# Mutating a nanobody against a MarR-type protein

The target is an HTH marR-type domain-containing protein from Lactobacillaceae.

Target sequence: MMELLSQYIDAYLSTLKYLDEVVSEPAADYGLSFEQYLIMHSIADQDGLTLTDVVERRHVTRAAVSRQIKMLLKKEFIYQEPDEMDRRRMLLHLTEAGADVERIVTKRVENRFDGWVESFGEDKAHKVLAFIRQFDDKVVSKTKAKVKARNLE

Starting nanobody, numbered sequentially rather than by an antibody scheme: DVQLVESGGGLVQAGGSLRLSCAASGFIFKVFRMYWGRQAPGKGREWVSDITAIDGRTYYASSVKGRFTISRDNAKNTLYLQMNNLKPEDTALYYCVKSNRRRGRSLDVWGQGTQVTVSS

A model of the two together, with the target as the first chain:
């Protein structure tokens, strides 16, 4: 049991480090961290997201997201505008420079991922994804539901 | 802080050539659209040429097309303007401009400029 736990920790750490490098290296050429790129990618996928929408997508603290958005605003890769329908909402948009950077970094990340899939095998890659989704469904989501139910008591 | 420092201006006879340079710092140069603007004595500022960041597409004012060439060196964070067959009407203060766009609006930062004077 303790040996299996140690093996899971080792695999988790190595996998995340490797995945981090896939995104981090292309993003770093444009002055972006991993999370900054992911935020920009989310905005590219759906223009007009709020800070709250990003928090929900990222499963991280509001403070962490807010800090990354502030950095992206300073870099002039994103901008904010009030929602005309609800002026308490601030909508996030990519600037021209931000959209260009996001597109290039996304293409580089996709090319690197495609190269890995070719080496690993597409069938095996789908099987790994299926196992990850099953683990999320059976364990991670169930654990989150228990914590949420307890906090509502 | 953003800094744009132009150089390479001077006095030249009509028909001559000059090459302007702009040293850029304080931002990630290679991801921003860059422009040359100019202001002739007693006139407003005018766009001369621009170059896009990623694909390097170039655009020119009709008054300079065929005579001026804009380029950039992203490794050196430097913008260039090669000016050939100069005319007295090209006499102006030439500005390096960093640009970005929000939907429907350009946001520009201008350098201090370098003087180009073309004598007949």
């Amino acid at each position: 049991m303790m040996e299996l736990l140690s093996q899971y920790i080792d695999a988790y750490l190595s996998t995340l480090k490797y995945l981090d490098e896939v995104v981090s290296e292309p993003a770093a050429d444009y002055g972006l961290s991993f999370e900054q790129y992911l935020i920009m990618h989310s905005i590219a996928d759906q223009d007009g997201l709020t800070l709250t929408d990003v928090v929900e997508r990222r499963h991280v603290t509001r403070a962490a997201v807010s800090r990354q958005i502030k950095m992206l605003l300073k870099k002039e890769f994103i901008y904010q505008e009030p929602d005309e329908m609800d002026r308490r909402r601030m909508l996030l948009h990519l600037t021209e420079a931000g959209a260009d950077v996001e597109r290039i970094v996304t293409k580089r990340v996709e090319n690197r991922f495609d190269g890995w899939v070719e080496s690993f095998g597409e069938d095996k890659a789908h099987k790994v994804l299926a196992f990850i989704r099953q683990f999320d469904d059976k364990v991670v989501s169930k654990t989150k539901a228990k914590v949420k139910a307890r906090n509502l008591e | 802080d953003v800094q744009l420092v132009e150089s390479g201006g001077g006095l030249v006879q009509a028909g001559g050539s000059l090459r302007l340079s702009c040293a850029a710092s304080g931002f990630i140069f290679k991801v921003f659209r860059m422009y040359w603007g100019r202001q002739a004595p007693g006139k407003g500022r005018e766009w001369v040429s621009d170059i896009t960041a990623i694909d390097g597409r170039t655009y020119y004012a009709s008054s300079v097309k065929g005579r001026f060439t804009i380029s950039r060196d992203n490794a050196k964070n430097t913008l260039y303007l090669q000016m050939n067959n100069l005319k007295p009407e090209d006499t102006a203060l030439y500005y390096c401009v960093k640009s970005n766009r929000r939907r429907g609006r350009s946001l520009d930062v201008w350098g201090q400029g370098t003087q180009v004077t073309v004598s007949s």

Every structure and binding outcome here is a computed prediction, with no experimental measurement behind it.

## CDR3 position 103 and CDR1 position 28

The first mutant carries R103F in the nanobody's CDR3, where the arginine's backbone hydrogen-bonds to target Y79. Applied to the starting sequence, R103F is predicted to disfavor binding. The mutant has no reliable modelled placement on the target, so its contacts cannot tell us why. R103 stays.

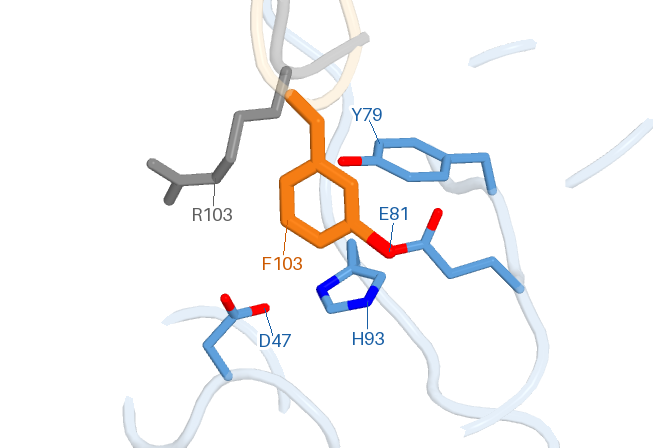
R103F, with the old side chain in gray, the new one in orange and target D47, Y79, E81 and H93 in blue. The close-ups each come from a single predicted structure, whose polar contacts are dashed; some don't hold up in repeat predictions, and the text doesn't count them.

Next is I28L in CDR1, where the isoleucine rests against target G31 and F77. Of the two sequences, the better predicted binder is the mutant. The leucine lies against target Y30 instead, which suggests that moving the side chain's branch point suits that aromatic ring. The I28L mutant becomes the parent sequence, the best design so far and the base for further mutations.

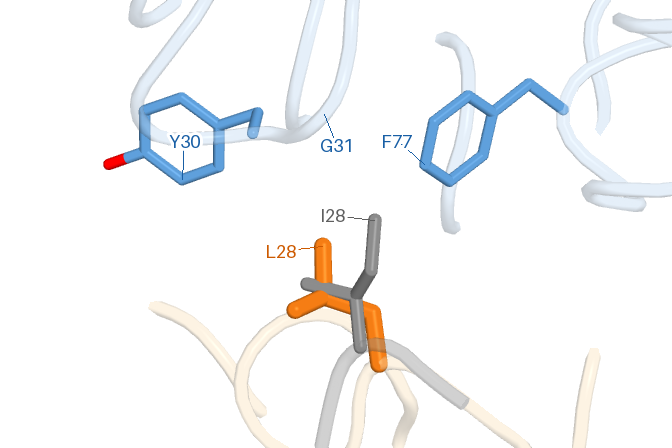
I28L with target Y30, G31 and F77.

R103F is now tried in this parent sequence, where the arginine forms a salt bridge with target D47. The mutation greatly weakens predicted affinity, and again no convincing complex emerges. Phenylalanine cannot pair with an acid, which may contribute, although it also fares worse in the starting design, which lacks that bridge.

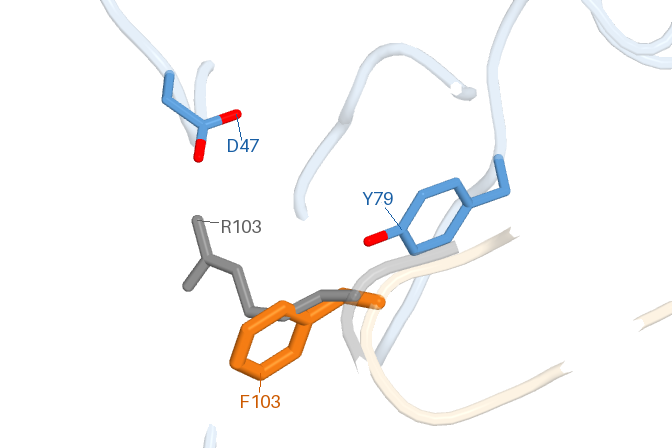
R103F in the I28L background, with target D47 and Y79.

## Around target E76 and Y79

R102S shortens a CDR3 side chain that leans on target Y79. Predicted binding under R102S is impaired. Serine still touches Y79, but probably offers the ring much less surface than arginine's long stem does.

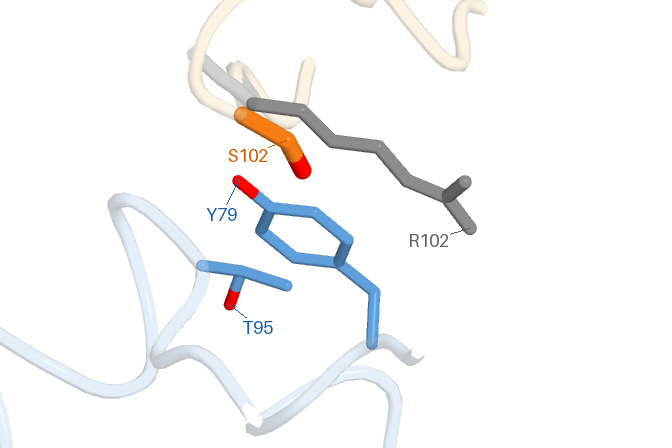
R102S with target Y79 and T95.

F32Y adds a hydroxyl to a CDR1 ring that sits against target E76 and A97. Relative to the parent sequence, computed affinity drops sharply. The mutant cannot be placed with confidence. One possibility is that the hydroxyl finds neither room nor a hydrogen-bonding partner at this spot.

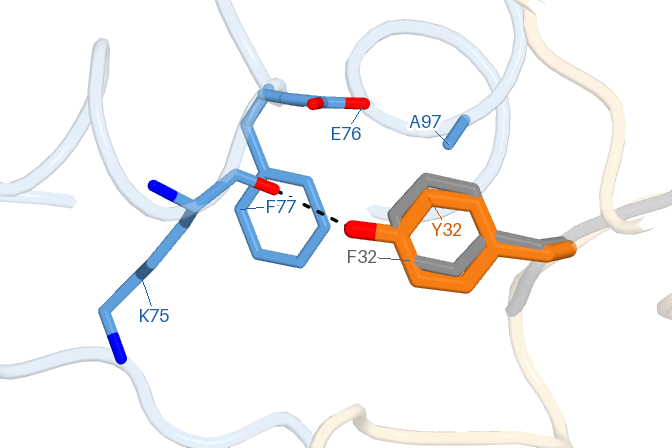
F32Y with target K75, E76, F77 and A97.

N100F replaces a CDR3 asparagine that hydrogen-bonds to the backbone of target E76 and A97, and both touches and hydrogen-bonds to target T95. The predicted result is a large loss of binding. No dependable bound arrangement appears. Phenylalanine gives up the side chain's polar groups and adds considerable bulk, and this mutant alone cannot separate the two effects.

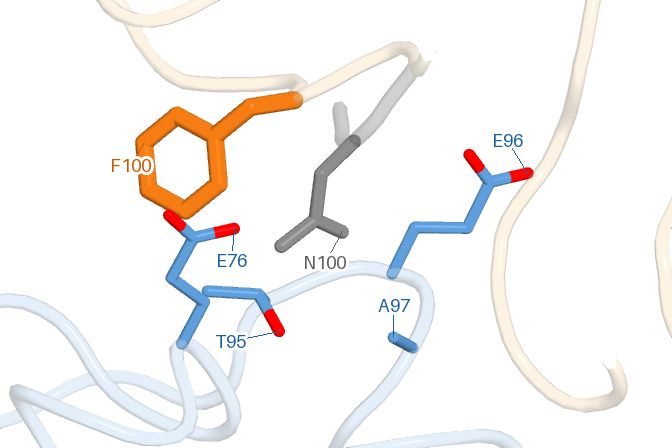
N100F with target E76, T95, E96 and A97.

## Along CDR3, from position 101 to 107

R103Y puts tyrosine in place of the nanobody arginine that pairs with target D47. Applied to the parent sequence, it is expected to disfavor binding strongly. There is no trustworthy model of the complex to inspect, but a ring with a hydroxyl appears to be no better a substitute for the flexible, charged arginine than a bare ring.

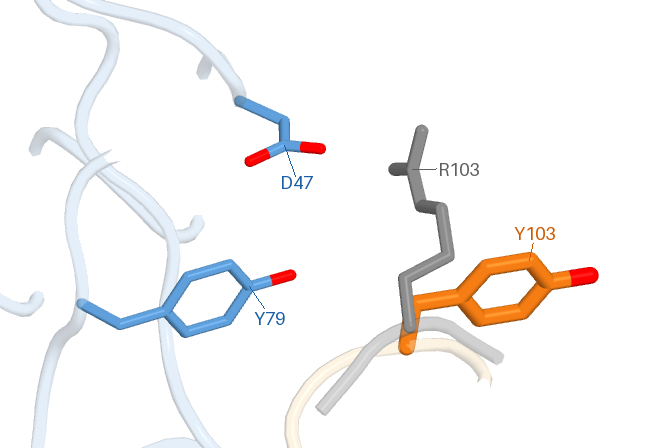
R103Y with target D47 and Y79.

R101K changes a residue that lies against target E96 and shares a backbone-to-backbone hydrogen bond with it. Between parent and mutant, neither is clearly the better predicted binder. Lysine keeps both contacts, so another long, positive side chain seems to serve about as well. The parent sequence keeps R101.

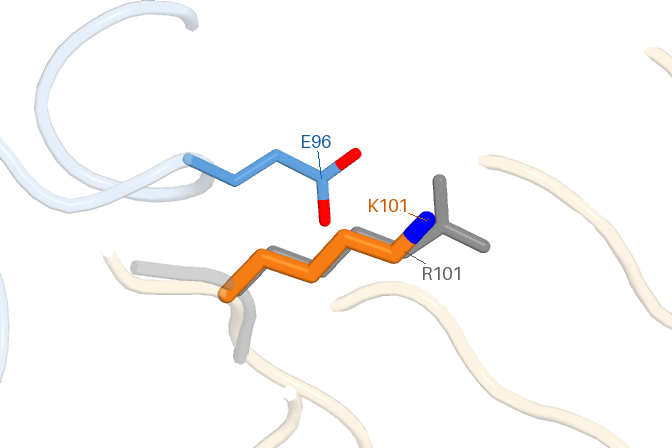
R101K with target E96.

R101G removes that same side chain from beside target E96 altogether. This mutation weakens predicted affinity. The backbone hydrogen bond survives, but the packing against E96 goes, and neighboring nanobody N100 loses its bond to target E76 and its contacts with target T95. A long side chain at 101 may both supply contact surface and steady the loop, whereas glycine lets it flex.

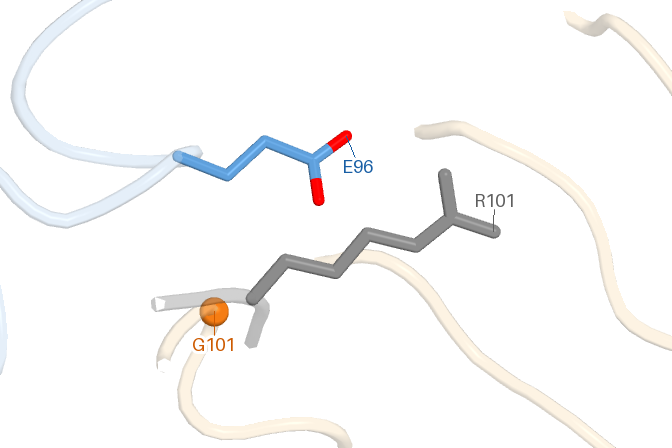
R101G with target E96.

R102M swaps the arginine on target Y79 for a long, uncharged side chain. Modelled binding under R102M is improved. Methionine keeps the Y79 contact and also reaches target T95. Taken with the serine result, this suggests that the site rewards length and nonpolar surface and does not need a charge. R102M joins I28L in the parent sequence.

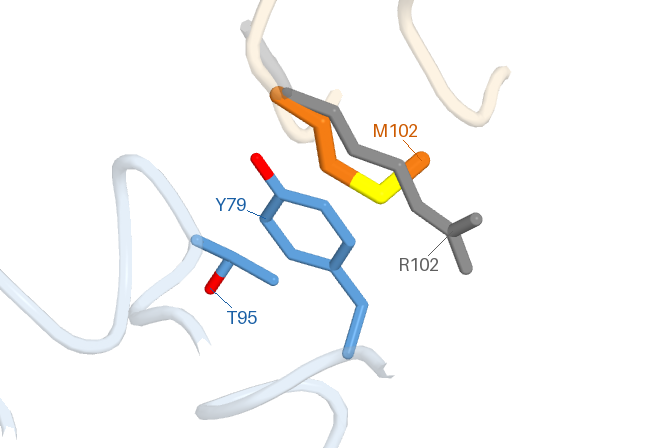
R102M with target Y79 and T95.

L107F enlarges a CDR3 residue that only grazes target E76. Against the updated parent sequence, predicted affinity falls steeply. Phenylalanine makes the same glancing contact, while nanobody R103 loses the backbone hydrogen bond to target Y79 that it has in this parent. The ring may disturb the loop's shape, though the contacts do not fully explain so large a drop.

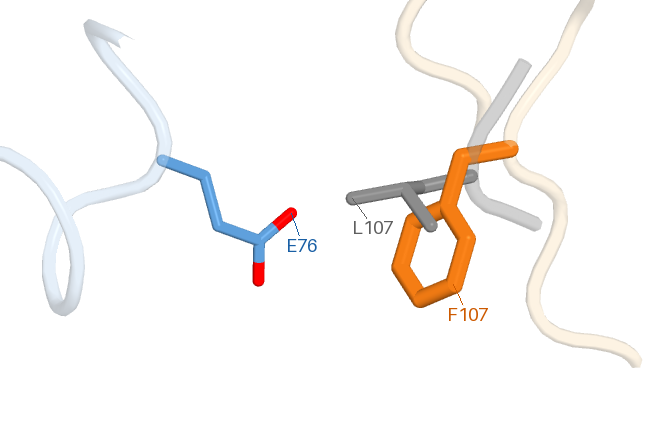
L107F with target E76.

## Position 100, between target E76 and T95

N100V puts a small nonpolar residue where asparagine hydrogen-bonds to target E76, T95 and A97. The predicted outcome is essentially no change in binding. Valine makes none of those bonds but nestles against E76 and T95. Meanwhile nanobody F32 gains contact with target F77, and nanobody M102 loses contact with T95. Packing apparently can make up for the hydrogen bonds here. The parent sequence retains N100.

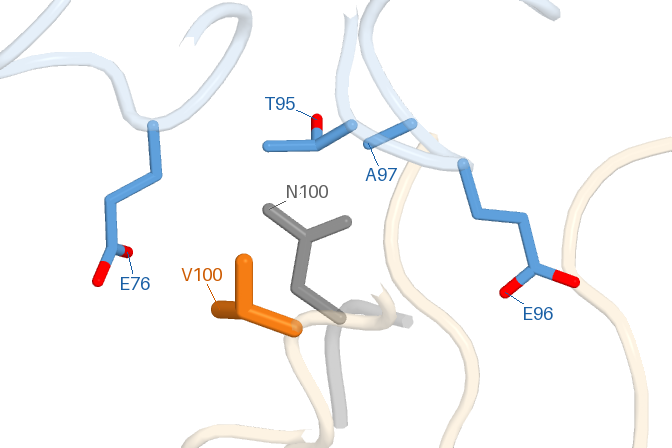
N100V with target E76, T95, E96 and A97.

N100Y replaces the same hydrogen-bonded asparagine with tyrosine. In the parent sequence, it is predicted to disfavor binding heavily, and the mutant finds no credible seat on the target. Since valine is tolerated and both aromatic residues are costly, bulk is a likelier problem at this position than lost hydrogen bonds.

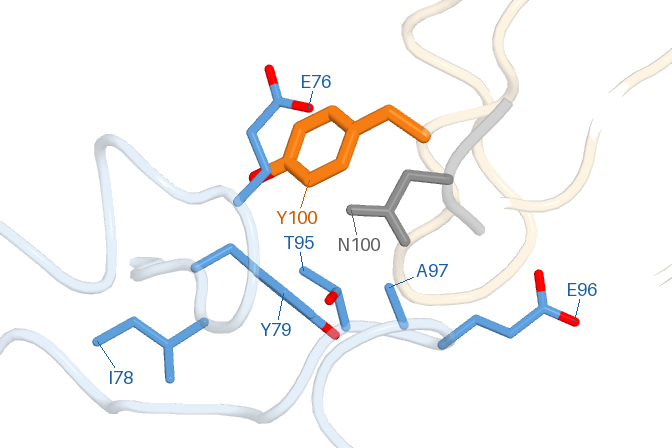
N100Y with target E76, I78, Y79, T95, E96 and A97.

## The target helix around D100

I54R, in CDR2, changes an isoleucine that contacts target D100 and I104, about one helical turn apart. Of the two, the parent sequence is the better predicted binder. The arginine still touches D100, but loses I104 and comes close to the target's own R103. Lost hydrophobic contact and repulsion between positive charges probably both count against it.

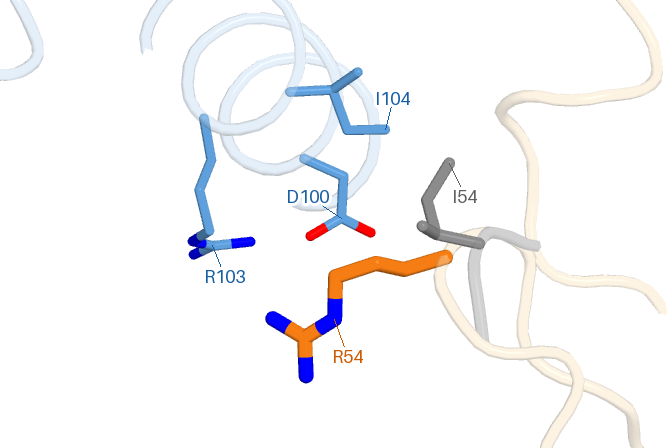
I54R with target D100, R103 and I104.

V31M lengthens a CDR1 residue tucked against target Y30, F77 and V101. The mutation substantially weakens computed affinity. Methionine keeps Y30 and V101 but trades F77 for target D100. Nanobody F32 picks up F77, while nanobody K30 loses its hydrogen bond to the backbone of target D29. The longer side chain may fit the valine's niche poorly and shift CDR1.

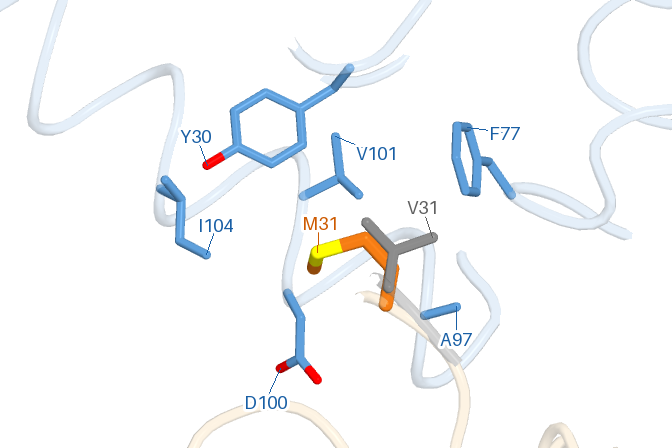
V31M with target Y30, F77, A97, D100, V101 and I104.

## The whole interface

The best design overall carries I28L and R102M. It is predicted to bind far better than the starting nanobody, with moderate confidence in the modelled interface.

Final sequence: DVQLVESGGGLVQAGGSLRLSCAASGFLFKVFRMYWGRQAPGKGREWVSDITAIDGRTYYASSVKGRFTISRDNAKNTLYLQMNNLKPEDTALYYCVKSNRMRGRSLDVWGQGTQVTVSS

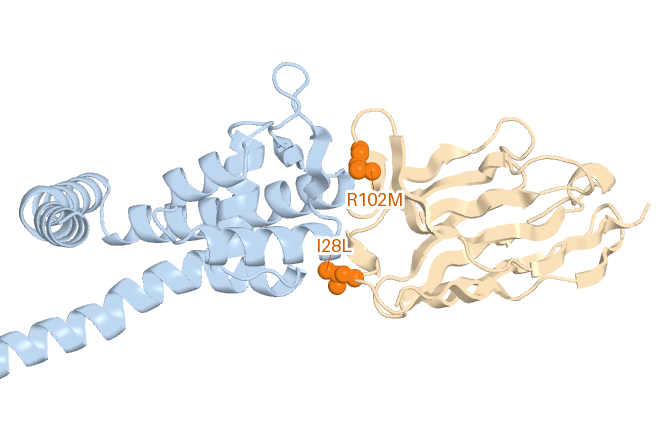
The final complex, with the target in pale blue, the nanobody in pale orange and the side chains from I28L and R102M as orange spheres.

In CDR1 and CDR2, the predictions favor closely fitted hydrophobic side chains. Leucine at 28 meets target Y30, valine at 31 meets target Y30, F77 and V101, and phenylalanine at 32 meets target E76 and A97. Isoleucine at 54 lies along the target helix at D100 and I104.

In CDR3, they favor a compact asparagine or valine at 100, a long arginine or lysine at 101 beside target E96, methionine at 102 across target Y79 and T95, and arginine at 103. The final model also has salt bridges from nanobody R33, K98 and R105 to target E96, E76 and E81, respectively, and a hydrogen bond from nanobody K30 to target D29, though none of these nanobody residues is tested by mutation.

The changes to avoid, according to the predictions, are aromatic rings at nanobody positions 100, 103 and 107, extra length at 31, a ring hydroxyl at 32, very short residues at 101 and 102, and a positive charge at 54.